Designing a minibinder against a Nitrososphaerota double-stranded DNA-binding protein

The target is a double-stranded DNA-binding protein from Nitrososphaerota.

Target sequence: MTEEDKELEILKAKRLREMQKNINEQQKQEDLKAQKLSSPDVPSPREILIKQLGYRGLEVLQNAETQFSNETQLVVIKLAELIQSGEVTETIDGGKLLTLIN

Starting binder: SPYIELFLALVRIFRRIKRRFRRERRRRGGFSADQIRNFRIRIASAEDLIERFLRSGSEEEKRKLLIDLFASILVMIAMLTEVRREARRRRQ

The two are predicted to dock like this:
Amino acid sequence: MTEEDKELEILKAKRLREMQKNINEQQKQEDLKAQKLSSPDVPSPREILIKQLGYRGLEVLQNAETQFSNETQLVVIKLAELIQSGEVTETIDGGKLLTLIN
Amino acid sequence: SPYIELFLALVRIFRRIKRRFRRERRRRGGFSADQIRNFRIRIASAEDLIERFLRSGSEEEKRKLLIDLFASILVMIAMLTEVRREARRRRQ
């Protein structure tokens, strides 16, 4: 790995950390809004995402939930919002790549 | 952008995956040579997806990149899970 590659990685990390700081403040507000808008008679974000996942989708999501619970919870909520709004319509088929690896 | 928070969550998971890969690679009986090679290819692919997301000016391209990044992350988590199962099996 060259010295230029290391400098580029450091700059990317700094940029990502600064973006994260700004988003954490906005995320706190949006999380409160999402909780208020949730209703017991709609499918949960997790149920919405599972329907969109392909082969072995529940299994791989459970692995992520077990190992990276906080981050996965946010991913589930945000991705379900995009599915519900119609912005994500395609099947999320990481399982196809799993069969090619195995 | 509706994708930034999702992207940053995925990047956080990816960084933890990389730390766990480095830790598991140092352990005896962890990864096979083929598993290390395959995992490094996956890491490089995910880093490319992240960089392309940061460079992209198209919301449609960002959406496609996020879907690919999420799928790649799920695959890497499954690979880490399998390495742990194989290591546990060998100790018995």

Every structure here is computed, and every binding outcome is inferred from those models rather than measured.

Let's talk about phenylalanine in place of the binder's Pro2, leucine in place of Val11 and glutamate in place of Arg12, all in helix 1. Together they are predicted to hurt binding, and the starting design stays. Phe2 rests against target Lys78, Glu81 and Leu82, but Leu11 finds no lasting partner and Glu12 sits beside target Glu71. Repulsion between those two acids may outweigh the added packing.

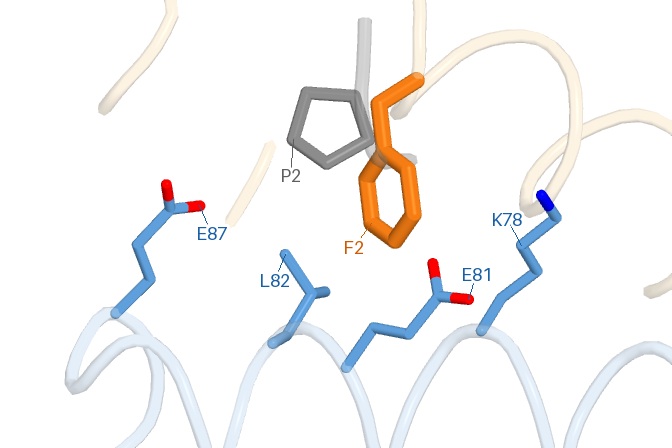
Phenylalanine (orange) in place of Pro2 (gray), with target Lys78, Glu81, Leu82 and Glu87 (blue). These views use one predicted model apiece and draw its polar contacts as dashes; some don't hold up in repeat predictions, and the text doesn't count them.

Methionine in place of Ile17 and tyrosine in place of Leu74 on the binder bring predicted binding down against the running best. In helix 3, Tyr74 keeps target Val60, adds Ala64 and hydrogen-bonds to Thr72, while Met17 only grazes target Phe68, which isoleucine covered. Looser packing on that ring could be the cost, though neither mutation is tried alone.

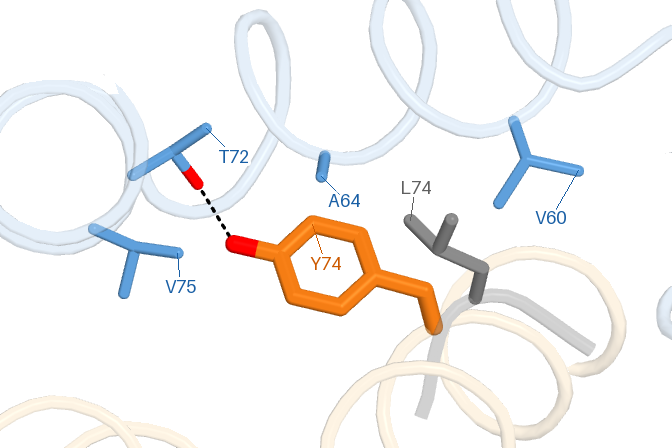
Tyrosine in place of Leu74, with target Val60, Ala64, Thr72 and Val75.

With leucine in place of Ile13, the binder is predicted to outbind the running best, and the mutation is carried forward. Both isomers lie against target Phe68 and Glu71, and further along helix 1, Leu6 picks up target Leu79 and Leu82. Leucine branches farther from the backbone and suits a helix better, so it may seat this one more comfortably.

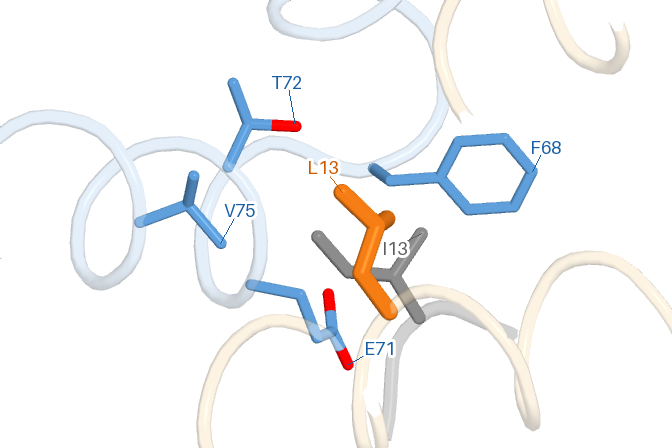
Leucine in place of Ile13, with target Phe68, Glu71, Thr72 and Val75.

If methionine in place of Leu54 is tested, it is expected to come out level with the running best, and it is not kept. This helix 2 leucine only brushes target Leu16, and methionine holds no contact, so little seems to be at stake.

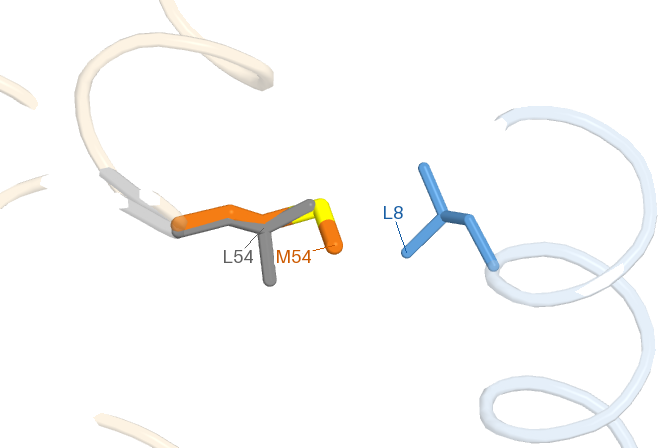
Methionine in place of Leu54, with target Leu8 and the old binder overlaid on the new pose.

Methionine in place of Leu13, tyrosine in place of Phe70: by prediction, a far worse binder. The complex cannot be modelled reliably, so there are no new contacts to read. Phe70 sat among target Leu49, Val75, Leu79 and Ile92, where a hydroxyl could be costly to bury, but losing Leu13 may matter as much.

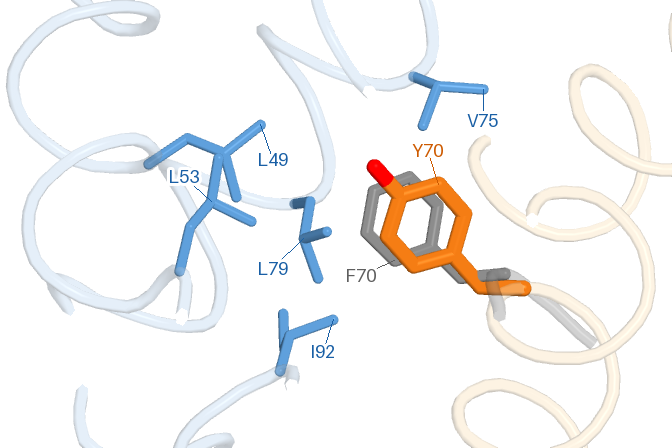
Tyrosine in place of Phe70, with target Leu49, Leu53, Val75, Leu79 and Ile92.

Consider phenylalanine in place of Tyr3 and glutamine in place of Glu5. Predicted binding hardly changes, and neither is kept. Phe3 gives up a hydrogen bond to target Glu87 and Gln5 a salt bridge to target Lys78, yet both lie against those partners. Packing seems sufficient at this end of helix 1.

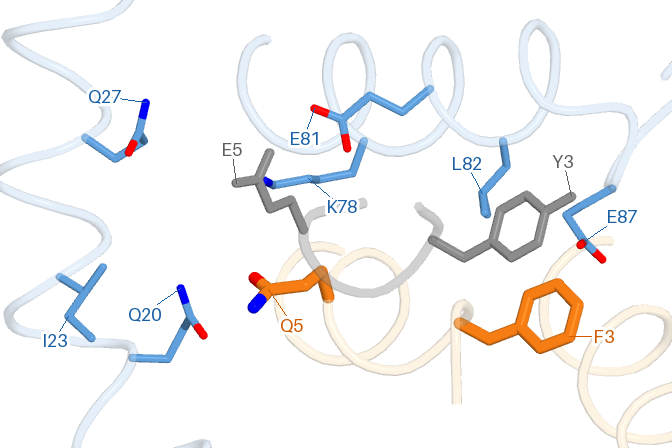
Phenylalanine in place of Tyr3 and glutamine in place of Glu5, with target Lys78, Glu81, Leu82 and Glu87.

Glutamine in place of Arg20 on the binder leaves predicted binding flat, so the running best stands. Either side chain leans on target Phe68, which suggests that the aliphatic stem matters more than the charge.

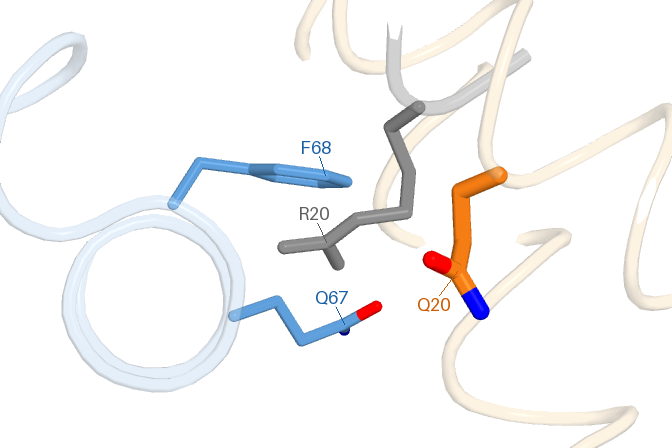
Glutamine in place of Arg20, with target Gln67 and Phe68.

With proline in place of Leu10, phenylalanine in place of Arg63 and aspartate in place of Arg85, the binder is predicted to fall far short of the running best. No dependable arrangement emerges. Leu10 touched target Val75, and the arginines paired with target Glu90 and Glu59, respectively. Proline probably disrupts helix 1, but its effect cannot be separated from the loss of those salt bridges.

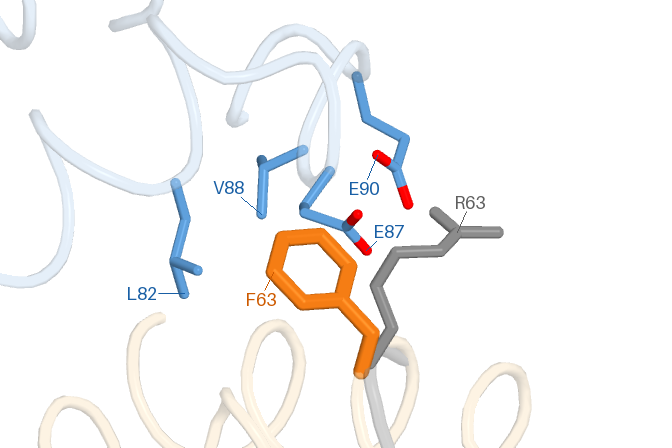
Phenylalanine in place of Arg63, overlaid on the earlier pose, with target Leu82, Glu87, Val88 and Glu90.

A design with glutamine in place of Glu5 and tyrosine in place of the binder's Val75 is expected to finish level with the running best, and is set aside. Gln5 trades its salt bridge for hydrogen bonds to target Glu30 and Lys78. Tyr75 keeps target Ile101 and shifts from Leu100 to Leu97. These look like even exchanges.

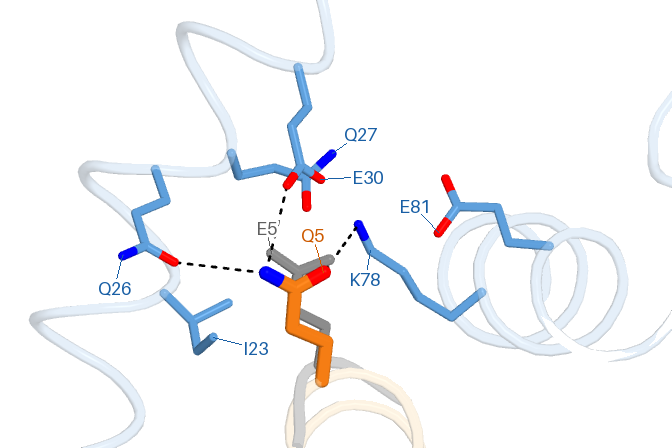
Glutamine in place of Glu5, with target Ile23, Glu30, Lys78 and Glu81.

Phenylalanine in place of Tyr3, now alone: probably neutral for predicted binding, and not retained. The ring lies on target Leu82 and Glu87 without the hydrogen bond, so the hydroxyl appears dispensable.

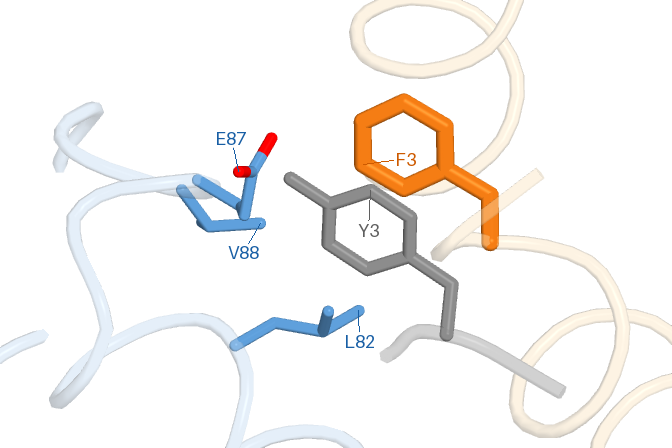
Phenylalanine in place of Tyr3, with target Leu82, Glu87 and Val88.

Let's turn to glutamate in place of Leu13 and leucine in place of Arg63. They hurt predicted binding badly, leaving no trustworthy model of the complex. In the earlier arrangement, Glu13 would press a negative charge against target Phe68 and the acidic Glu71, while Leu63 would forfeit the salt bridge to target Glu90. Either could contribute.

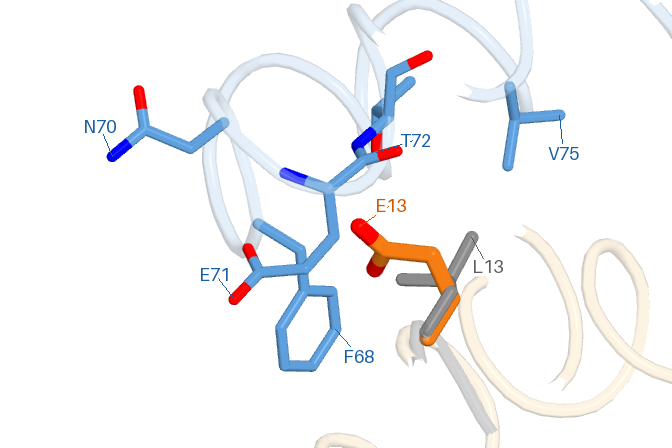
Glutamate in place of Leu13, overlaid on the earlier pose, with target Phe68, Glu71 and Val75.

Histidine in place of Ala9, asparagine in place of Arg42 and alanine in place of Leu54 leave computed binding flat, and the running best is unchanged. His9 touches target Leu74 but no longer Val75. Neither new helix 2 residue holds on to the target, so Arg42's former contact with target Leu100 seems expendable.

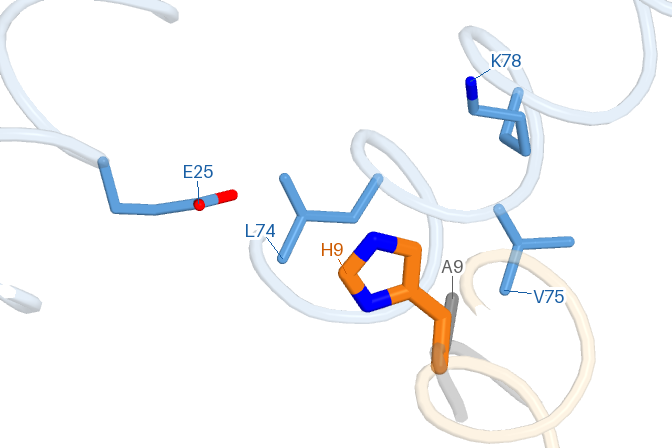
Histidine in place of Ala9, with target Leu74, Val75 and Lys78.

With isoleucine in place of both Ala78 and Thr81, the binder appears in the models to outbind the running best, and both are carried forward. Ile78 keeps target Val60 and exchanges Ile101 for Leu98. Ile81 loses threonine's hydrogen bond to target Gln67 and lies along Glu59 and Asn63. Nearby, binder Glu82 gains a salt bridge to target Arg56. The larger nonpolar pair plausibly fills the space beside helix 3 better.

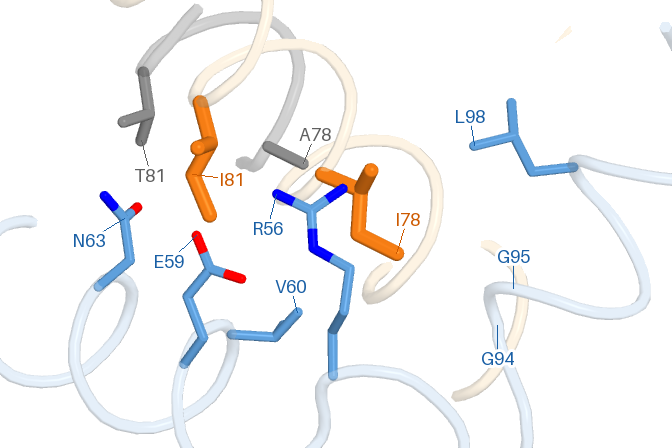
Isoleucine in place of Ala78 and Thr81, with target Arg56, Glu59, Val60, Asn63 and Leu98.

If glutamine in place of the binder's Leu74 is tested, it is predicted to tie with the running best, so leucine stays. Gln74 retains target Val60 and Gly94 and hydrogen-bonds to the backbone of Ile92 and Gly94. Those bonds may just repay the cost of burying an amide.

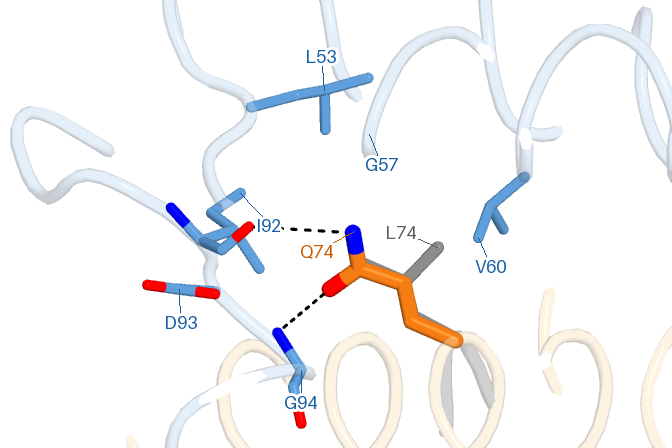
Glutamine in place of Leu74, with target Val60, Ile92 and Gly94.

Valine in place of Phe70, phenylalanine in place of Leu74, tyrosine in place of Ile77: probably a worse binder, as modelled. Val70 withdraws from the hydrophobic patch, just brushing target Ile92. Phe74 spreads to target Gly57, Ile92 and Asp93, and Tyr77 reaches target Ala64 and Phe68, while binder Ile17 loses Phe68. The new rings may crowd the interface and displace helix 1.

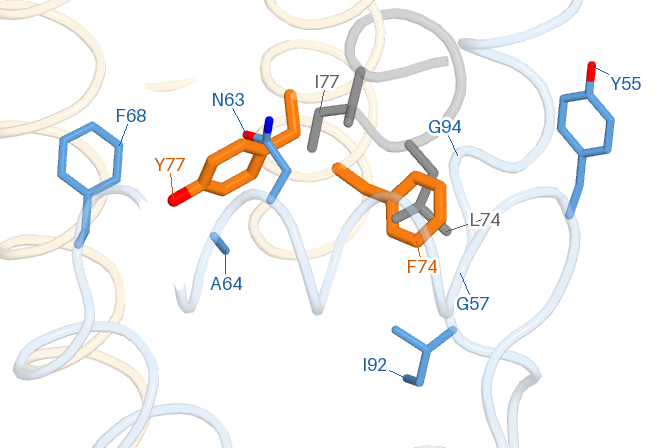
Phenylalanine in place of Leu74 and tyrosine in place of Ile77, with target Gly57, Ala64, Phe68 and Ile92.

Arginine in place of Glu59, alanine in place of Phe70 and aspartate in place of Glu82 on the binder raise predicted binding, and this becomes the running best. Arg59 forms a salt bridge to target Glu87 where glutamate had no partner, and Asp82 keeps the one to target Arg56. Ala70 abandons nearly all the ring's packing, while binder Arg63 gains a hydrogen bond to the backbone of target Glu87. Better charge matching may compensate, or the smaller residue may let helix 3 settle differently.

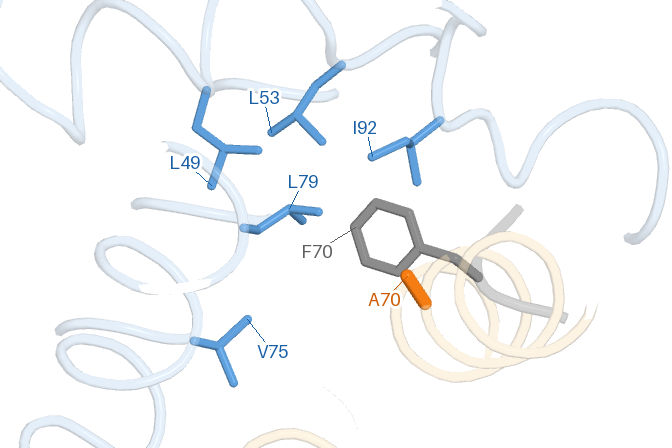
Alanine in place of Phe70, with target Leu53, Val75, Leu79 and Ile92.

With isoleucine back in place of Leu13, the binder is predicted to underperform the running best by a wide margin. Ile13 keeps target Glu71 and Val75 but loses Phe68, and binder Glu5, Leu8 and Ala9 lose target Ile23, Leu16 and Val75, respectively. Isoleucine did reach Phe68 in the starting design, so its fit seems to depend on the surrounding mutations.

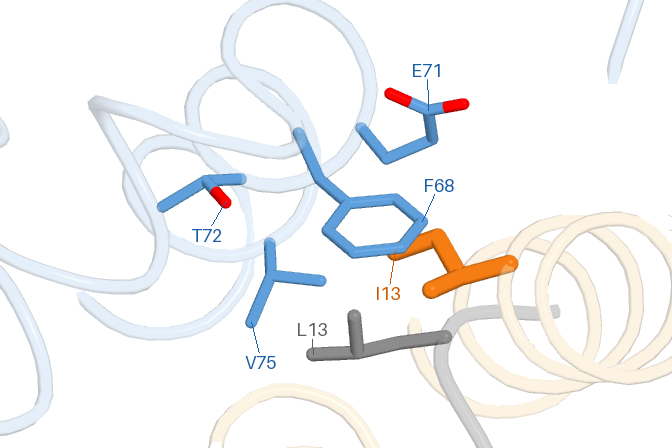
Isoleucine in place of Leu13, with target Phe68, Glu71, Thr72 and Val75.

The best design overall carries Leu13, Arg59, Ala70, Ile78, Ile81 and Asp82. It is predicted to bind far better than the start, with a confidently modelled interface.

Final binder: SPYIELFLALVRLFRRIKRRFRRERRRRGGFSADQIRNFRIRIASAEDLIERFLRSGSREEKRKLLIDLAASILVMIIMLIDVRREARRRRQ

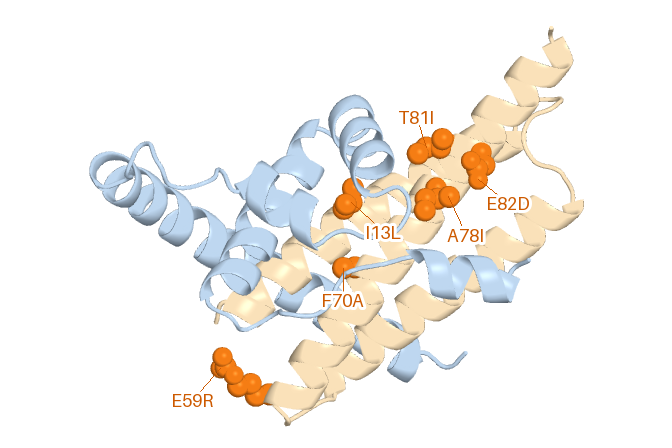
The final complex, with the target pale blue, the binder pale orange and the mutated side chains as orange spheres.

The predictions favor a binder that meets this target with the nonpolar faces of helices 1 and 3. The clearest preference is leucine at position 13, against target Phe68, Glu71 and Val75, supported by binder Leu6, Leu10 and Ile17. On helix 3 they favor isoleucines at 78 and 81, as a pair, near target Val60, Leu98 and Asn63, and a medium-sized residue at 74. Around this core, arginines at 59, 63 and 85 face target Glu87, Glu90 and Glu59, and an acid at 82 faces target Arg56. Position 70 can be alanine, at least alongside Arg59 and Asp82, and binder positions 3, 5, 9, 20, 42, 54 and 75 tolerate the mutations tried.

The models disfavor isoleucine at 13. Less certainly, since these came in combinations, they argue against methionine at 13 or 17, acids near target Glu71, proline in the middle of helix 1, tyrosine at 70, aromatic rings at 74 and 77, and the loss of binder Arg63.